Interviewer: The target is a CBS domain-containing protein from Pseudonocardia, possibly just one domain of it.

Target sequence: MSIVRAGAALLRSVLPGTGRARIRTCGTLAGRLDGLVAADVMTPRPYLAPGWWTVQALVEHLLGPDGPRYRVFPVVDVHGRLLGRLHLAELGAIDRDARATTTVADVARPVPPELVVDSGMPLEQVLRRPHGPCREIVVQHGGRVVGVIATTDLQRAAELAALRSDASEHDVPWNGSIGWE

Starting nanobody sequence: QVQLVESGGGLVQAGGSLRLSCAASRRLSWNYVTAWFRQAPGKEREFVAKITNNFGRTTYGDSVKGRFTISRDNAEYLVYLQMDSLKPEDTAVYYCAARSVRRSPDRESSYKYWGQGTQVTVSS

This is the structural model for those sequences.
Amino acid sequence: MSIVRAGAALLRSVLPGTGRARIRTCGTLAGRLDGLVAADVMTPRPYLAPGWWTVQALVEHLLGPDGPRYRVFPVVDVHGRLLGRLHLAELGAIDRDARATTTVADVARPVPPELVVDSGMPLEQVLRRPHGPCREIVVQHGGRVVGVIATTDLQRAAELAALRSDASEHDVPWNGSIGWE
Amino acid sequence: QVQLVESGGGLVQAGGSLRLSCAASRRLSWNYVTAWFRQAPGKEREFVAKITNNFGRTTYGDSVKGRFTISRDNAEYLVYLQMDSLKPEDTAVYYCAARSVRRSPDRESSYKYWGQGTQVTVSS
Repeated sequence: MSIVRAGAALLRSVLPGTGRARIRTCGTLAGRLDGLVAADVMTPRPYLAPGWWTVQALVEHLLGPDGPRYRVFPVVDVHGRLLGRLHLAELGAIDRDARATTTVADVARPVPPELVVDSGMPLEQVLRRPHGPCREIVVQHGGRVVGVIATTDLQRAAELAALRSDASEHDVPWNGSIGWE
Repeated sequence: QVQLVESGGGLVQAGGSLRLSCAASRRLSWNYVTAWFRQAPGKEREFVAKITNNFGRTTYGDSVKGRFTISRDNAEYLVYLQMDSLKPEDTAVYYCAARSVRRSPDRESSYKYWGQGTQVTVSS
């Protein structure tokens, strides 16, 4: 497990030797994050691109004053179930004359199953998922998308966990690395 | 470049069934659509069915809805057309074709890769 952090914790997964880390060094990190679940660290209520919209309708919405500011969106069906995800740049690759007859679902990129977690999944299990830069995790509850976890959400959770540690944790490089690949 | 090869055509009696297969020389990525078209003698080529590679969403031509089923086998790079309750009017050369989802609507001209076709003949 590897993580970039303010402070020393991230370095533990890179440094040989102690092998203790909170955020990633598995057992120690799990102790610091005990009781936390995916829902505790996620960004709740992300923008969800409606899969049944045409690409044209989505482009018009994104260019409007209320368009979301992020570049990657979960795509959902009418019941809020995850269909895939969409990167803003991928819309630009679609022929303009295809936009009115192509649905958002037709162009959504599949999300690898390892990047989809339940809202109640213990955070230490979330951290074990294969991940890397720009590999956001989708959080579901009851089969519906309720949040996303970006690398920065995990970094923040790690840093907050370090602040909760008492003096005995200073001797163990907290750590974990949220080293996303 | 991708090669598509159809198989499974033949002669069948009305009311019978056939399953056509479309084999791709390599896996087509998630952003492709695979479709079946058919052309009867003296007629224009018509859309039969399509399936998206990303989530397996299917669409059927009106004349085959309820009788034909398109499906995909990711492990074998295969797309199937199960044709049930065949009628003499289904007699045609059947073509497998593929296009990017980024291309214009389901027009014949939007499909980049085409197979050679397989004959289906439905006798009375």

Designer: Every structure and outcome here is computed by a prediction model, not measured in an assay.

Interviewer: Numbering each chain sequentially, take F55W+S104E in the nanobody. F55, in CDR2, rests against the target's L83, A108 and P110, while S104, in CDR3, hydrogen-bonds to the target's D97. Is the pair deleterious to binding?

Designer: Yes, it is predicted to be deleterious, so the starting design remains the parent. The variant has no reliable placement on the target. Tryptophan may be too bulky, or glutamate may be repelled by D97, but the two effects can't be separated.

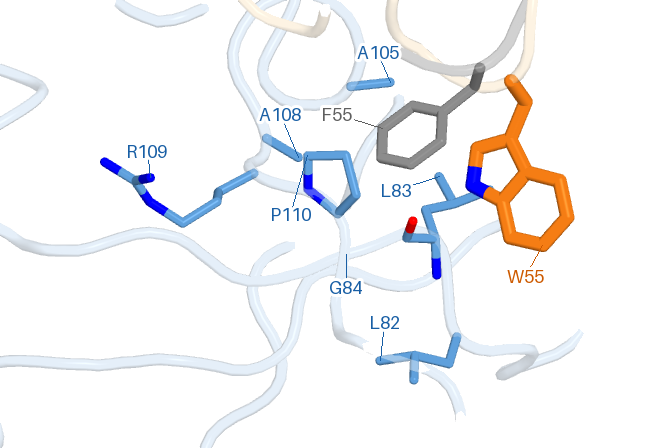
F55W laid onto the parent's pose near target L83, A108 and P110, with the old side chain gray, the new one orange and target residues blue. Only one of the repeated predictions is pictured each time, with dashes for its possible hydrogen bonds; a bond that most other predictions lack is treated as absent in the text.

Interviewer: F55V+R103Y changes that same phenylalanine along with CDR3's R103, which only grazes the target's D95 and A98. Does it leave binding intact?

Designer: No, it impairs predicted binding and is dropped. Again the pose is too uncertain to show contacts. Valine may be too short to cover the nonpolar patch, and tyrosine removes a positive charge near an aspartate. Either could matter.

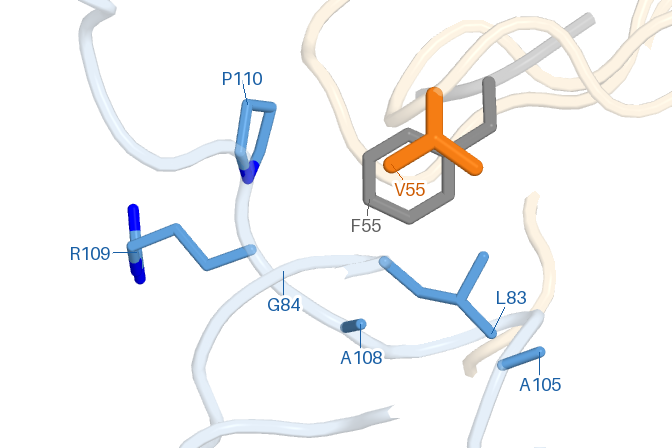
F55V beside target L83, A108 and P110.

Interviewer: The nanobody's R102, in CDR3, lies against target A93 and I94 and makes a backbone-to-backbone hydrogen bond with D95. Suppose we introduce R102Y. What happens to binding?

Designer: Predicted binding increases, and this variant becomes the parent. Tyrosine keeps those contacts and also reaches the target's V107. The neighbors are nonpolar, so an aromatic ring probably suits them better than a charged side chain, while the backbone bond is available to either residue.

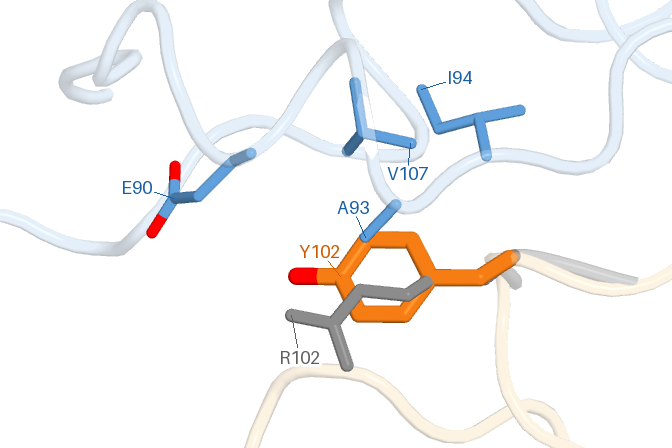
R102Y among target E90, A93, I94 and V107.

Interviewer: In this parent, Y102 touches target A93, I94 and V107, and R103 now forms a salt bridge with target D95. True or false: Y102R+R103H strengthens binding.

Designer: False; modelled binding gets weaker, and the parent stays. Position 102 loses V107, and H103 makes a hydrogen bond to D95 in place of the salt bridge. The nanobody's W30 gains contact with target E90, evidently without compensating. Undoing the tyrosine probably costs something, and histidine's share is unknown.

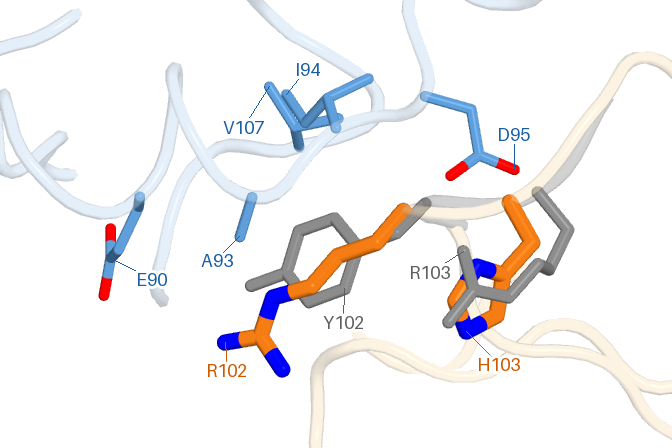
Y102R+R103H with target E90, A93, I94, D95 and V107.

Interviewer: Is R103K alone deleterious, given the arginine's salt bridge to target D95?

Designer: No, it is predicted to be neutral, and it isn't carried forward. Lysine only brushes D95 and A98, and the nanobody's W30 loses contact with target V107. Perhaps a positive charge near D95 is enough, even without a close salt bridge.

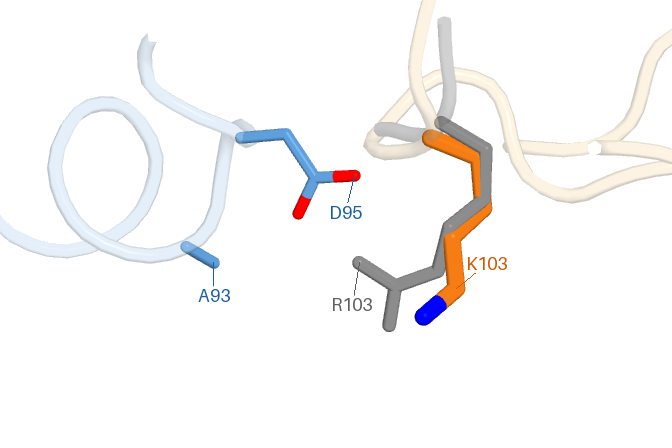
R103K near target A93 and D95.

Interviewer: The nanobody's N54, in CDR2, hydrogen-bonds to the backbone of target A105, D106 and A108 and touches P110. S104 has its bond to target D97. Does N54R+S104G leave binding intact?

Designer: Yes, and it improves it in the prediction, making this the new parent. R54 bonds to the backbone of L83 and A108 and still touches P110. G104 uses its own backbone to bond with D95. The nanobody's F55 shifts from A108 and P110 toward A105. Arginine's reach and glycine's flexibility could each help the loops settle, but neither can be credited separately.

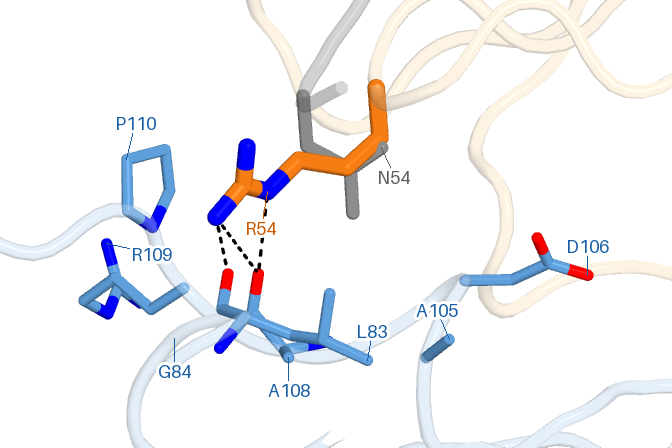
N54R beside target L83, A105, D106, A108 and P110.

Interviewer: Now R54 holds the target backbone at L83 and A108, and G104 bonds to target D95. What happens to binding with R54F+G104F?

Designer: Predicted binding decreases sharply, and the parent is kept. No dependable pose emerges. A phenyl ring can't supply arginine's hydrogen bonds, and a large side chain at 104 may crowd the loop, though both explanations are inferences.

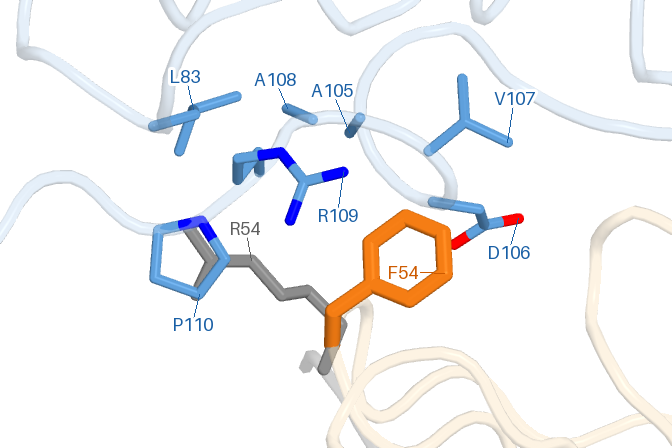
R54F laid onto the parent's pose near target L83, A108 and P110.

Interviewer: Neither S29, in the nanobody's CDR1, nor R99, in its CDR3, makes consistent contact with the target. True or false: S29P+R99K strengthens binding.

Designer: True, computed binding improves, and both mutations enter the parent. The new residues make no consistent contact either. Elsewhere, the nanobody's R57 gains a hydrogen bond to the backbone of target T101 and a contact with T103, while its V101 loosens from target V107. Proline might stiffen CDR1, or lysine might alter how CDR3 sits, but the contacts don't settle the cause.

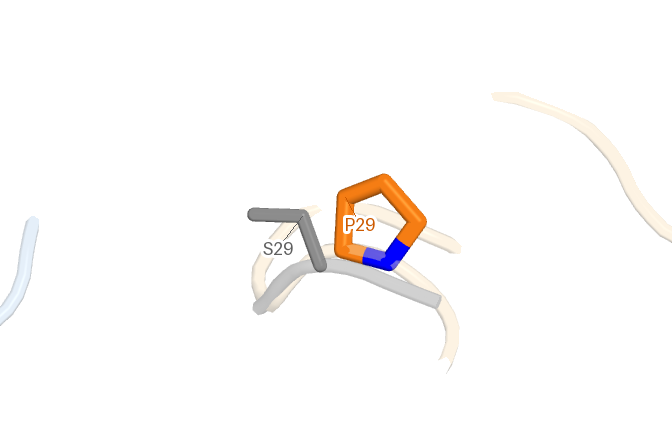
S29P, with no target residue close enough to be drawn.

Interviewer: The nanobody's W30, in CDR1, lies along target V107, A108, R109 and P110. R103 now bonds to the backbone of target A93 as well as bridging to D95. Is W30I+R103K deleterious?

Designer: Yes, strongly so in the prediction, and it is set aside. I30 reaches only P110, and K103 just skims D95 and A98. The nanobody's V101 and Y102 gain contacts with target V107, which don't rescue it. Since lysine was tolerated earlier, the likelier cause is losing tryptophan's broad ring.

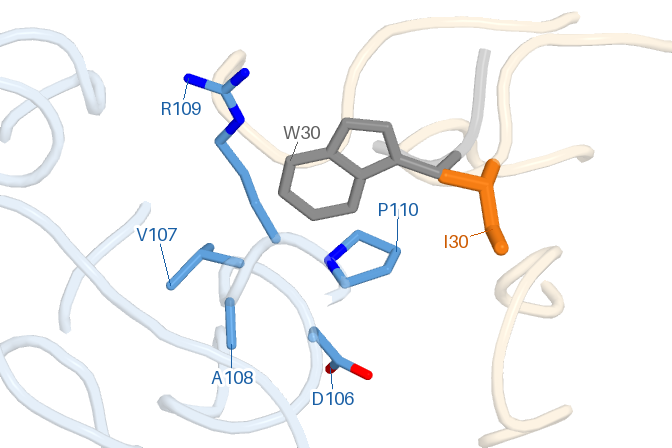
W30I beside the target stretch from D106 to P110.

Interviewer: Does R103K by itself leave binding intact in this parent, where the arginine engages both target A93 and D95?

Designer: Yes, predicted binding is essentially untouched, and the parent keeps its arginine. Lysine gives up both interactions and sits loosely by D95 and A98, so those particular bonds appear dispensable. This also points to W30I as the source of the previous variant's loss.

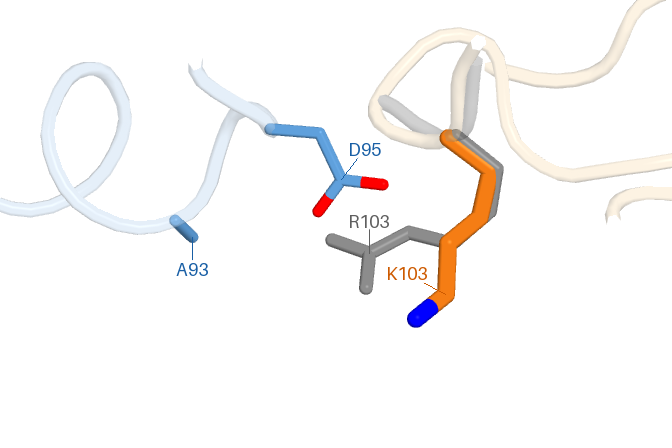
R103K with target A93 and D95.

Interviewer: Suppose we introduce F55L+R103K. F55 currently touches target L83 and A105, and R103 has its bonds to A93 and D95. What happens?

Designer: Modelled binding falls a long way, so the parent stands. L55 keeps A105 but loses L83, and K103 is again only loosely in contact. Because R103K alone is neutral here, leucine is the probable cause. It is nonpolar too, but seems to lack the reach or flat shape needed to span the patch.

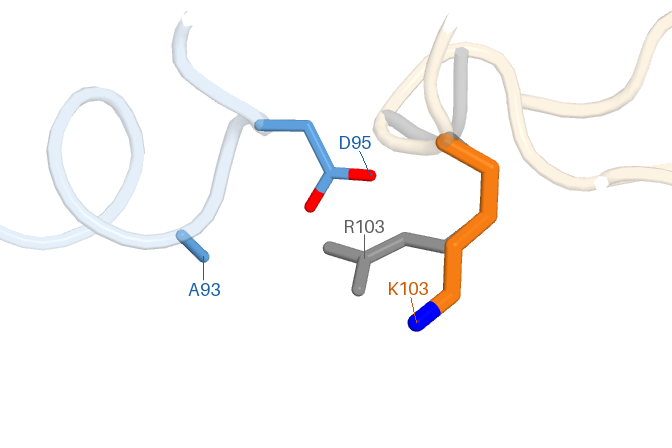
R103K, from the F55L+R103K variant, near target A93 and D95.

Interviewer: The nanobody's T52, in CDR2, grazes target D106. Its V101, in CDR3, lightly touches target T102, D106 and V107. True or false: T52S+V101I strengthens binding.

Designer: False; binding is predicted to weaken, and neither mutation is kept. Yet S52 hydrogen-bonds to D106, I101 sits against T102 and D106, and the nanobody's R54 and R57 also press against D106. These contacts don't explain the decline, and they show that added contact need not mean a better design.

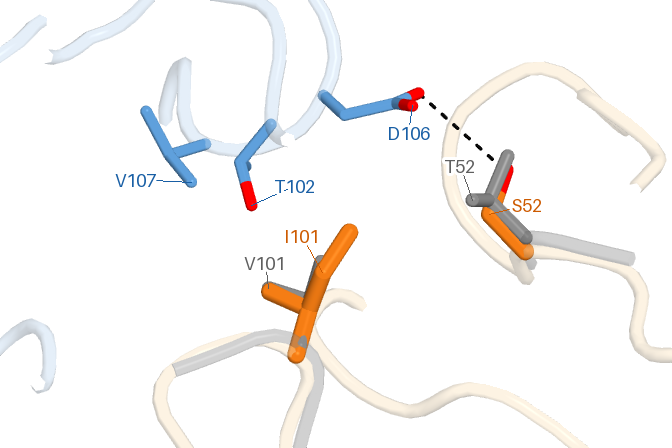
T52S+V101I around target T102, D106 and V107.

Interviewer: W30 covers the target from V107 to P110, and R54 bonds to the target backbone at L83 and A108. Is W30D+R54W deleterious?

Designer: Yes, severely so by the prediction, and the parent is unchanged. The variant finds no trustworthy pose. Aspartate puts a small, charged group where a broad ring lay, and tryptophan is unlikely to reproduce arginine's backbone bonds. Both could contribute.

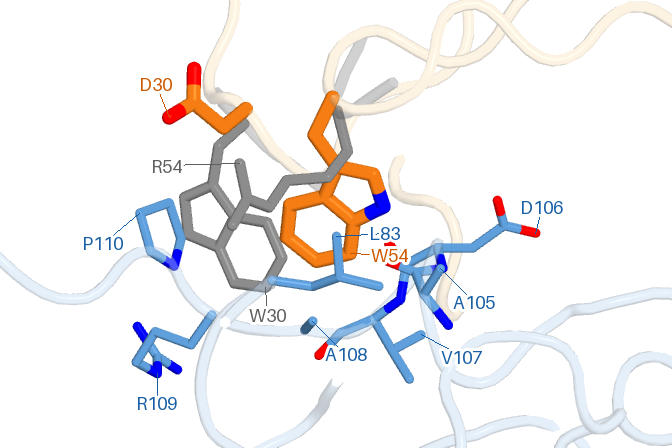
W30D+R54W laid onto the parent's pose near target L83 and A105 through P110.

Interviewer: R54N+Y102R restores the starting residues at both positions. R54 reaches target L83, A108 and P110, and Y102 touches target A93, I94 and V107. Does this leave binding intact?

Designer: No, it greatly impairs predicted binding and is dropped. N54 returns to the backbone of A105, D106 and A108, and R102 loses V107. The nanobody's F55 slides back to A108 and P110, and its R57 trades target T101 and T103 for A105. This suggests position 54 helps arrange CDR2, although the loss can't be divided between the mutations.

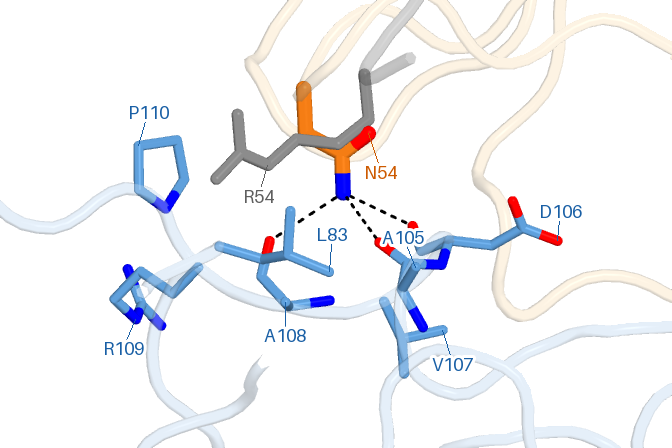
R54N beside target L83, A105, D106, A108 and P110.

Interviewer: What happens to binding if we introduce R103N, replacing the arginine that bonds to the target's A93 backbone and D95?

Designer: Predicted binding decreases steeply, and the parent is retained. Asparagine only brushes D95 and A98, much as lysine does, so the contacts alone don't explain the difference. Lysine, however, remains long and positively charged. The likely requirement is positive charge within reach of D95.

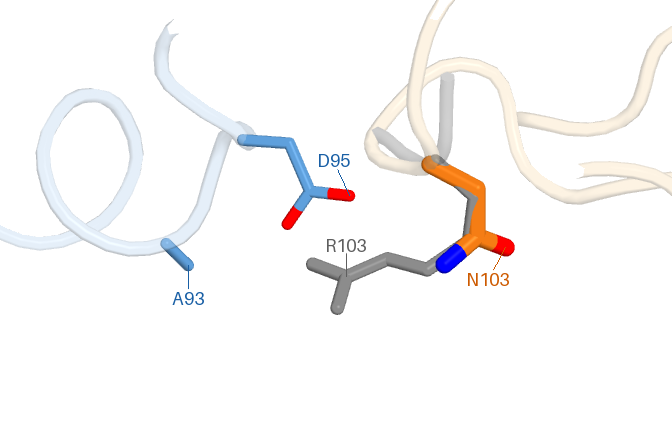
R103N near target A93 and D95.

Interviewer: Which design comes out best overall?

Designer: The one carrying S29P+N54R+R99K+R102Y+S104G. Its predicted binding is far better than the starting design's, and its interface is modelled with confidence.

Final nanobody sequence: QVQLVESGGGLVQAGGSLRLSCAASRRLPWNYVTAWFRQAPGKEREFVAKITNRFGRTTYGDSVKGRFTISRDNAEYLVYLQMDSLKPEDTAVYYCAAKSVYRGPDRESSYKYWGQGTQVTVSS

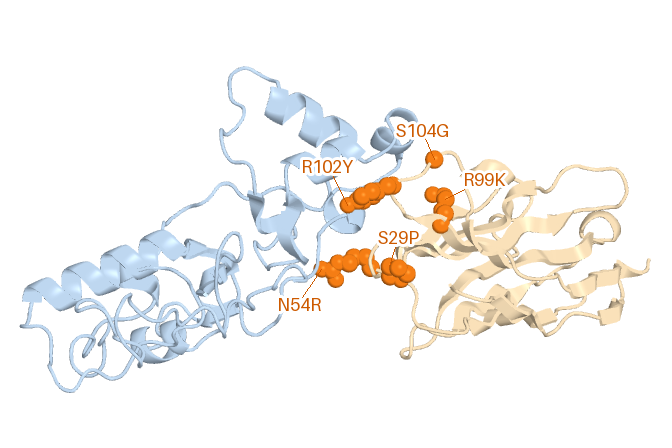
The final complex, with the target pale blue, the nanobody pale orange and side chains that differ from the start as orange spheres.

Interviewer: What does this target want from a binder?

Designer: The predictions favor aromatic side chains on its nonpolar surfaces: the nanobody's W30 along target V107 to P110, F55 against L83 and A105, and Y102 against A93, I94 and V107. Near target D95 they favor a positive residue at nanobody position 103, either arginine or lysine.

The best design also bonds to the target's exposed backbone, with R54 reaching L83 and A108, Y102 pairing with D95, and R57 reaching T101 while forming a salt bridge with D106. G104 adds its own backbone bond to D95. The support for R54 and G104 comes from paired mutations, as does that for P29 and K99, and R57 is never varied.

The predictions argue against smaller aliphatic residues at 30 or 55 and against losing the charge at 103. Variants with aromatics at 54, or with glutamate or phenylalanine at 104, also fare poorly, though always alongside another mutation. Extra contact around target D106 is no guarantee of better predicted binding.